Fitting a minibinder to an IFT122 homolog

How can a small helical protein grip a patch of loops and short strands where acidic side chains lie among tyrosines and small polar residues? Burying a charge costs water contacts that a partner must repay, while aromatic rings offer surface to pack against. The target is the intraflagellar transport protein 122 homolog from Spirurina, possibly a single domain of it, and the binder has 63 residues.

Target sequence: MRLKVTIAREPKHSDSVIAITWIKSDELISVGDDQQVLKWNLMNGDVQVLMHLPSMLYPTDMQWLPHDSTKQQLNDIFILTSTDGKFYICNRNGRIEKVVDAHQGAILSGRWSHDGSTFATCGEDGAIKLWSRNGMLRSILVENNYPVYGICWNGDDSSIAYCCGENCFIKVLKSQTLNFDFISYMALSYFRL

Starting binder: SEEVLELYERLKAKIARAEAKGKHPSKMARIALKILKRRVENGEGNDSRAFRAFMEDVREYLR

Co-folded model of the target and the binder:
């Protein structure tokens, strides 16, 4: 059977969508400035309100725990990052299970490692921090005097790339051979606002 | 503070003008507006080096 993609005739969020993340091949969630998380079922076209955000939560990013075929039962959580410097660990039913004080100033991005063992956050305070699945601080990877607007994991979770000011950097977490790669300095030619 | 409020109002106006012209400001511009709004509403501002650098990024965007 072939999936047919349809576009809703009317917006489902009443304000800008901030982030989307897949749950699985036919389901995703979205979060918007309308203070709602919506769950989309692509098989039947249903959209439901998964949660209403507390008023202090202004979302910046949202990431569902990656699927892991190695017997993990924890694929049923997602994390919301917020301008209040906190991230919120939520269960599949849209209930907030834990609130973590993570950064001084807004969290600007959050990303799970591909194996789902570690959550990385970066923020307005210039820090990059690594967290366990249950919100325990594992390390402060970087402290900068400039905001860090984004991060990403490399494919085997051995490194994190980030941009700070007009440059992008790689922080090696795990190396079998320490290479001092000269990262091409990329001029971020603008404030990505 | 007075400086944060001024920057907030300028960014808000730029976003509003862009939207009036049918342009779509980036996600990061909208997040920056929320950051400034929160600081204005709370009256709290730690004048850290990172926050000052953030404000300079906003000023550059507004030029």
């Amino acid at each position: 059977m072939r999936l047919k993609v349809t576009i809703a005739r009317e917006p489902k969020h009443s304000d800008s969508v901030i982030a989307i993340t897949w749950i699985k091949s036919d389901e995703l969630i979205s979060v918007g400035d309308d203070q709602q998380v919506l769950k989309w079922n692509l098989m039947n076209g249903d959209v439901q309100v998964l949660m209403h955000l507390p008023s202090m939560l202004y979302p910046t990013d949202m990431q569902w725990l990656p699927h892991d075929s190695t017997k993990q039962q924890l694929n049923d959580i997602f994390i919301l990052t917020s301008t209040d410097g906190k991230f919120y660990i939520c269960n599949r039913n849209g209930r907030i299970e834990k609130v973590v004080d993570a950064h001084q100033g807004a969290i600007l991005s959050g990303r799970w490692s591909h194996d789902g063992s570690t959550f990385a956050t970066c923020g307005e305070d210039g820090a990059i921090k690594l967290w366990s699945r249950n919100g325990m601080l594992r390390s402060i990877l970087v402290e900068n005097n400039y905001p860090v607007y984004g991060i990403c994991w490399n494919g085997d979770d051995s490194s994190i790339a980030y941009c700070c000011g007009e440059n992008c950097f790689i922080k090696v977490l795990k190396s079998q051979t320490l290479n001092f790669d000269f990262i091409s300095y990329m001029a971020l030619s603008y404030f990505r606002l | 503070s007075e400086e944060v409020l001024e920057l907030y109002e300028r960014l808000k106006a730029k976003i509003a003008r862009a939207e009036a012209k049918g342009k779509h400001p980036s996600k990061m511009a909208r997040i920056a507006l929320k950051i400034l709004k929160r600081r204005v509403e709370n009256g709290e501002g730690n004048d850290s080096r990172a926050f000052r650098a953030f404000m300079e990024d906003v000023r550059e965007y507004l030029r």

All structures and binding effects here are computed estimates, which only experiments could confirm. Each variant is compared with the parent sequence, the best design up to that point. Substitutions always refer to the binder.

1. What does A50S + D57S do in the third helix? Prediction: a large loss. Ser50 keeps much of alanine's packing and adds a hydrogen bond to the backbone of target Glu124. Ser57, however, loses the aspartate's hydrogen bond to target Tyr149 and only grazes the ring. Either the lost bond or the cost of burying a hydroxyl at position 50 could be responsible.

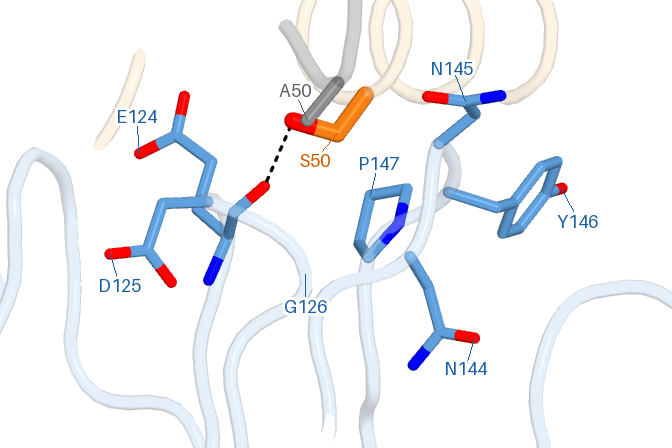
A50S beside target Glu124, Asp125, Asn145 and Tyr146, with the old side chain gray, the new one orange and target residues blue. The close-ups each come from a single predicted structure, whose polar contacts are dashed; a bond that most other predictions lack is treated as absent in the text.

2. How does K34E + R38H fare in the second helix? Prediction: it is inferior by the score. Glu34 still packs on target Tyr58 but gives up lysine's salt bridge to Asp33, which binder Arg30 takes over. His38 loses arginine's contact with target Asp84. Trading positive charges for an acid and a mostly neutral ring probably suits this acidic patch poorly.

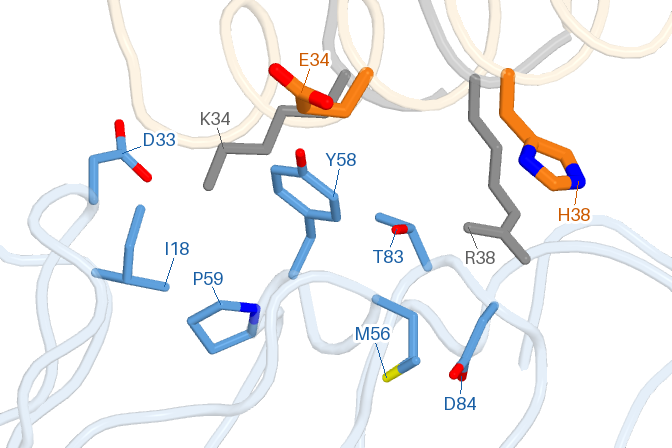
K34E + R38H with target Asp33, Tyr58, Thr83 and Asp84.

3. What happens with A50K + D57T? Prediction: the calculation strongly disfavors it. The binder cannot be placed reliably, so there are no new contacts to interpret. In the parent sequence, Ala50 nestles against target Asp125, Asn145 and Tyr146, where lysine may be too long. Threonine also removes the carboxylate that bonded to target Tyr149.

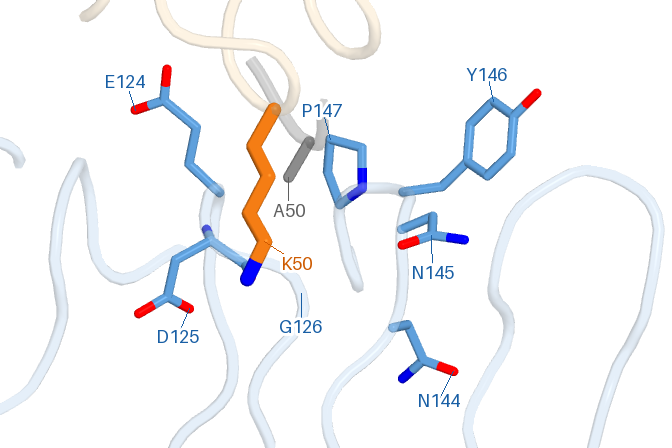
A50K with target Asp125, Asn145 and Tyr146.

4. What is the effect of R49K + F54I, both in the third helix? Prediction: the variant is far inferior by the score. Lys49 packs on target Asn145 as arginine did. Ile54 touches target Glu124 and Pro147 instead of Tyr149, and binder Ala50 loses its packing on Tyr146. Weaker contact with the tyrosines is a plausible cause, despite a new salt bridge from binder Lys27 to target Asp61.

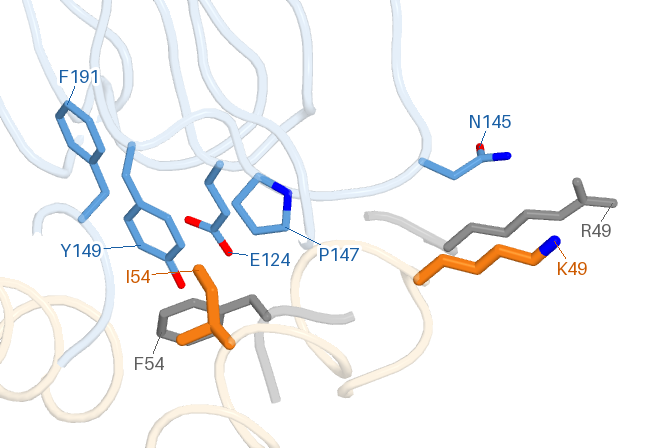
R49K + F54I with target Glu124, Asn145, Pro147 and Tyr149.

5. Where does I35S + R49P lead? Prediction: to a gain. Ile35, in the second helix, packed on target Ala106, whereas serine hydrogen-bonds to Glu124, giving that carboxylate a polar partner. Pro49 keeps the contact with target Asn145 and may steady the start of the third helix, where proline is often comfortable. Binder Phe54 also gains packing on target Glu124 and Pro147. Credit cannot be divided between the substitutions, and both enter the parent sequence.

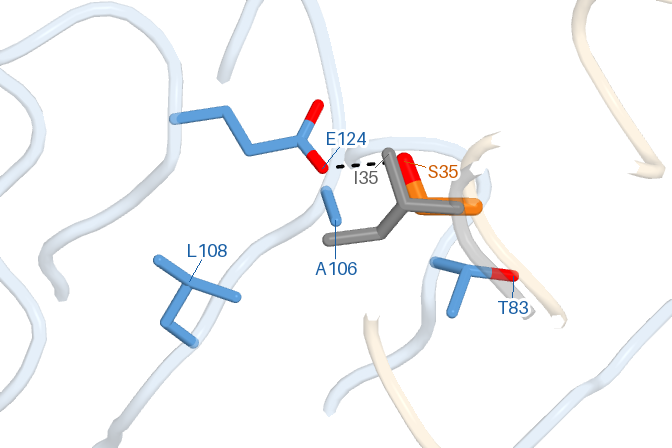
I35S with target Ala106 and Glu124.

6. How does the new parent sequence respond to M28E + Y61W? Prediction: with a large loss. Met28, in the second helix, packed on target Tyr149, while glutamate merely brushes Phe191. Near the binder's end, Trp61 reaches target Phe191 and Leu193, where tyrosine had no lasting contact. That added packing apparently cannot offset a charge replacing a flexible, nonpolar side chain.

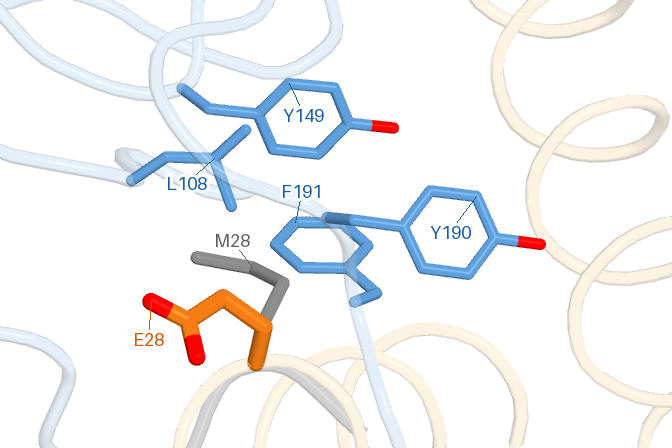
M28E with target Tyr149 and Phe191.

7. What about Y8F + A50S? Prediction: it is strongly disfavored. Position 8, in the first helix, makes no stable target contact with either ring. Ser50 retains alanine's packing and adds hydrogen bonds to the backbone of target Glu124, Asp125 and Asn145, so the contacts do not explain the loss. Both Ser50 variants fare badly, suggesting a cost to burying the hydroxyl, though neither tests it alone.

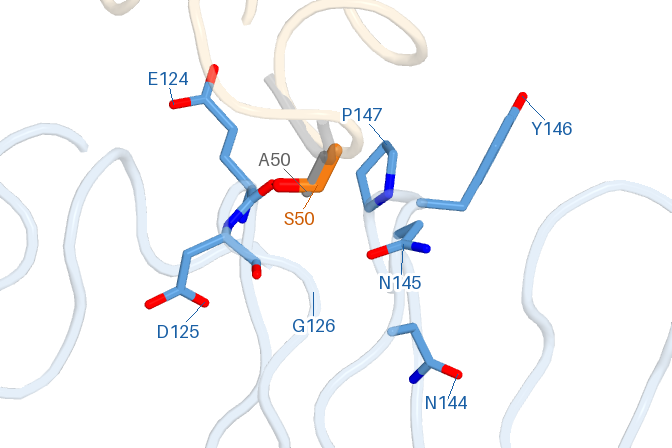
A50S with target Glu124, Asp125, Asn145 and Tyr146.

8. What does M28V + A29L do in the second helix? Prediction: the variant falls far below the parent sequence. Valine hardly reaches target Tyr149, on which methionine packed, and Leu29 stays off the target, like alanine. Binder Phe54 also loses target Pro147. Nonpolar character alone seems insufficient at position 28, although Leu29 could be disturbing the binder's own packing.

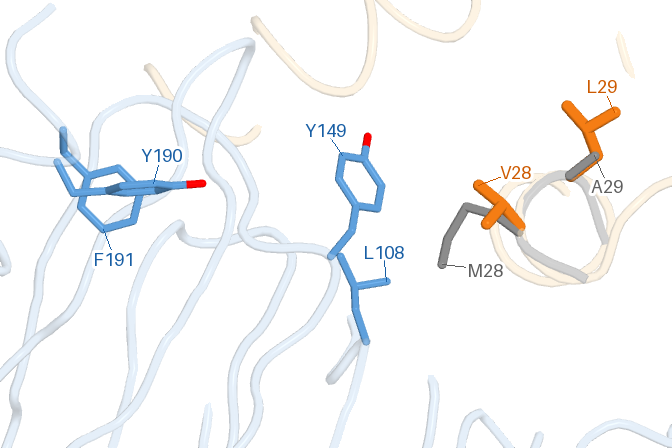
M28V + A29L with target Leu108, Tyr149 and Phe191.

9. How does I31T + Y61T compare? Prediction: a large loss. Ile31, in the second helix, packed on target Thr60, but the smaller, polar threonine only skims Thr60, Thr83 and Leu108. Thr61 makes just glancing contact with target Phe191 and Arg192. Since tyrosine had no firm hold there, the thinner packing at position 31 is the likelier cause.

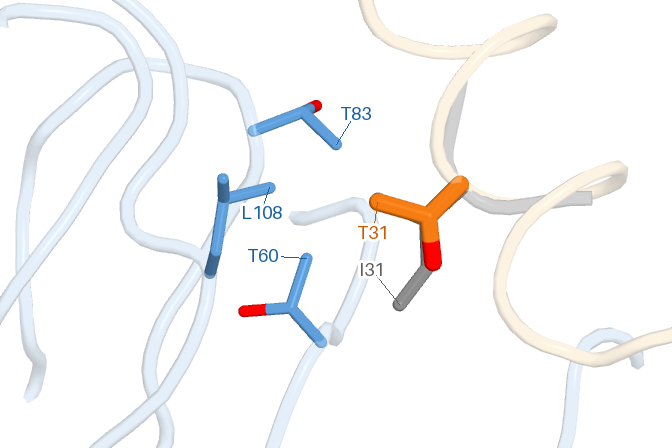
I31T with target Thr60, Thr83 and Leu108.

10. What follows from A50P + Y61F? Prediction: essentially no change, and the parent sequence stays. Pro50 packs on target Asp125, Asn145 and Tyr146 just as alanine does, suggesting that a compact nonpolar residue fits here. Phe61 picks up target Phe191, and binder Arg30 forms salt bridges with target Asp15 and Asp33, without a net benefit.

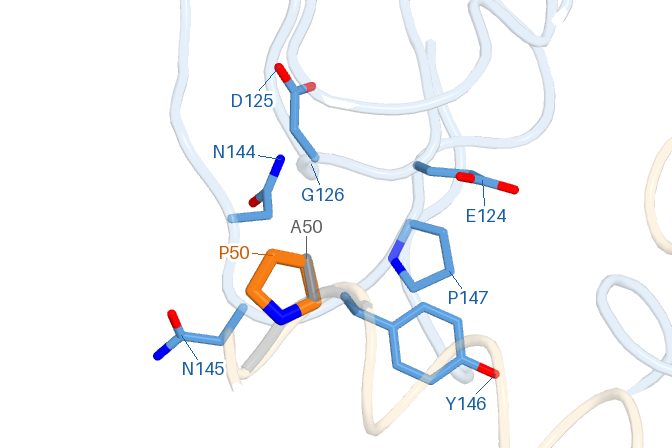
A50P with target Asp125, Asn145 and Tyr146.

11. What is the result of S26K + I31Y? Prediction: it is heavily disfavored by the calculation. No dependable binding arrangement emerges. Ser26, in the loop before the second helix, had no regular target contact, while Ile31 rested on target Thr60. A tyrosine ring may crowd that spot, but an effect of lysine on the loop cannot be excluded.

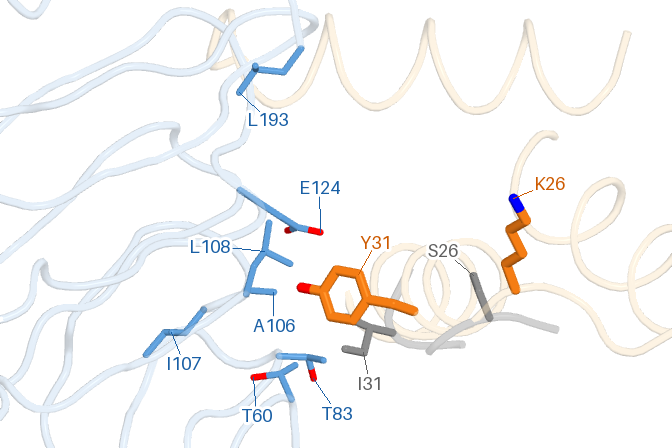
S26K + I31Y with target Thr60, Thr83 and Leu108.

12. How does E19R + K34H perform? Prediction: it is superior by the score. Glu19, in the first helix, had no steady partner on the target, whereas arginine forms a salt bridge with Asp15. His34 keeps the packing on target Tyr58 but drops the bridge to Asp33. Binder Arg30 takes up that bridge and trades a hydrogen bond to target Ser16 for one to the Val17 backbone. Pairing both acids may explain the gain, and the two substitutions are carried forward together.

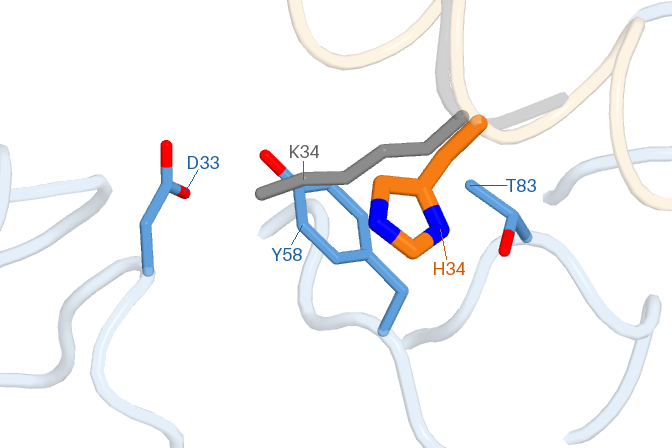
K34H with target Asp33, Tyr58 and Thr83.

13. What does K27G + P49V do to this parent sequence? Prediction: a loss. Lys27, in the second helix, hydrogen-bonded to the backbone of target Ile18 and Thr60 and packed on Ile18. Glycine keeps none of this and may loosen the helix, and binder Arg30 loses its bond to target Val17. Val49 still packs on target Asn145, so the missing lysine is the more evident suspect.

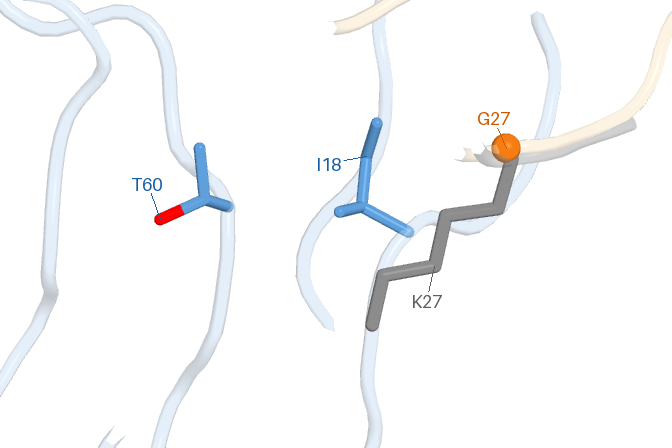
K27G with target Ile18 and Thr60.

14. How does I31H + A53F turn out? Prediction: far inferior by the score. His31 still packs on target Thr60, and Phe53, in the third helix, keeps alanine's partner, target Tyr146. Elsewhere the contacts rearrange: binder Lys27 loses packing on target Ile18, Arg30 moves its backbone bond from target Val17 to Pro59, and Phe54 leaves target Pro147. The bulkier rings may shift how the helices sit.

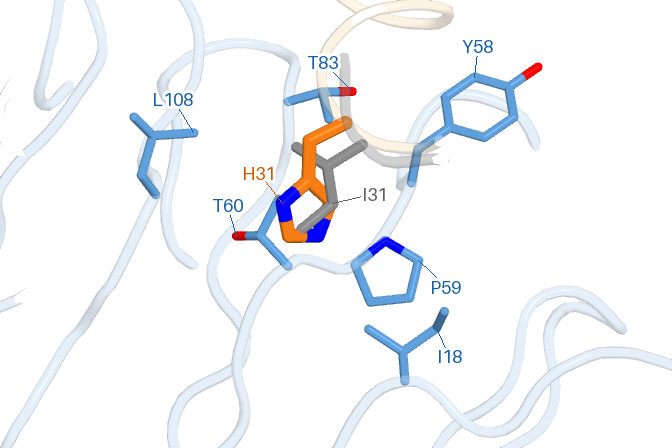
I31H with target Ile18, Pro59 and Thr60.

15. What comes of I31F + H34W? Prediction: a large loss. Phe31 adds target Ile18 and Leu108 to its Thr60 contact, and Trp34 adds Thr83 to Tyr58. Binder Met28 and Tyr61 gain packing too. However, binder Lys27 and Arg30 lose their hydrogen bonds to the backbone of target Thr60 and Val17, respectively, and Phe54 loses target Pro147. The extra bulk seems to come at the expense of a precise fit.

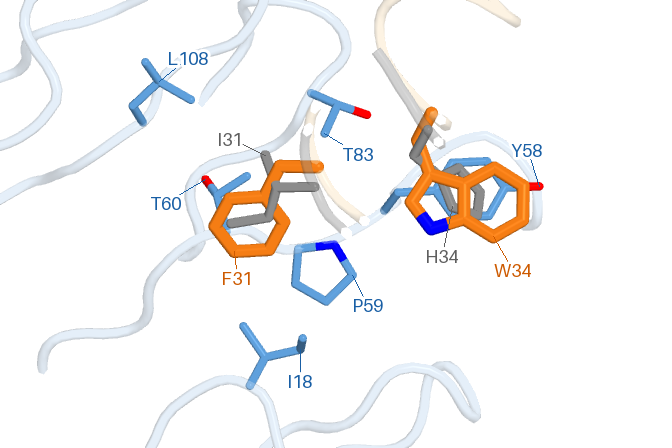
I31F + H34W with target Ile18, Tyr58, Thr60, Thr83 and Leu108.

The best design is variant 12, which carries E19R + K34H + I35S + R49P. It is superior to the starting binder by the score, and its interface is modelled with confidence.

Final binder: SEEVLELYERLKAKIARARAKGKHPSKMARIALHSLKRRVENGEGNDSPAFRAFMEDVREYLR

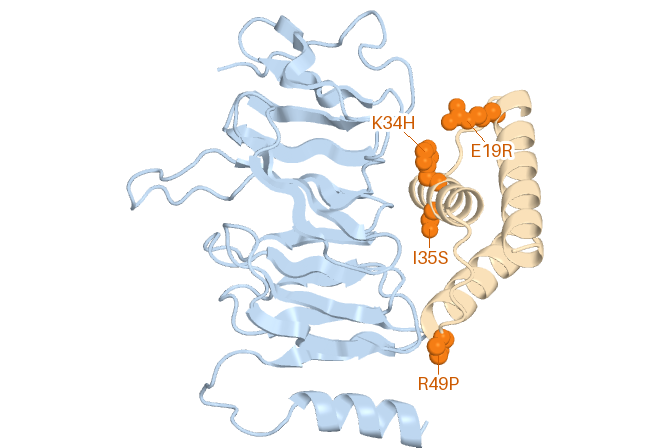
The final complex, with the target pale blue, the binder pale orange and side chains that differ from the start as orange spheres.

What does this target want? Every variant paired its substitutions, so preferences at single positions are inferences. The predictions favor positive or hydrogen-bonding partners for its acids: binder Arg19 for target Asp15, Arg30 for Asp33, Arg38 beside Asp84, and Ser35 and Arg39 for Glu124. Binder Lys27 supplies a long donor that reaches the backbone of target Ile18 and Thr60, and His34 a modest ring against Tyr58.

For packing, the predictions favor binder Ile31 on target Thr60, and Met28 and Phe54 on Tyr149, with binder Asp57 hydrogen-bonding to target Tyr146 and Tyr149. The loop around target Asn145 and Tyr146 suits compact nonpolar binder residues: proline at 49, alanine or proline at 50, and alanine at 53.

The calculation disfavors variants with rings or threonine at binder position 31, serine or lysine at 50, glutamate or valine at 28, glycine at 27, or glutamate or tryptophan at 34, along with those that replace Phe54 or Asp57. Above all, it favors preserving the existing fit over adding bulk to reach more of the target.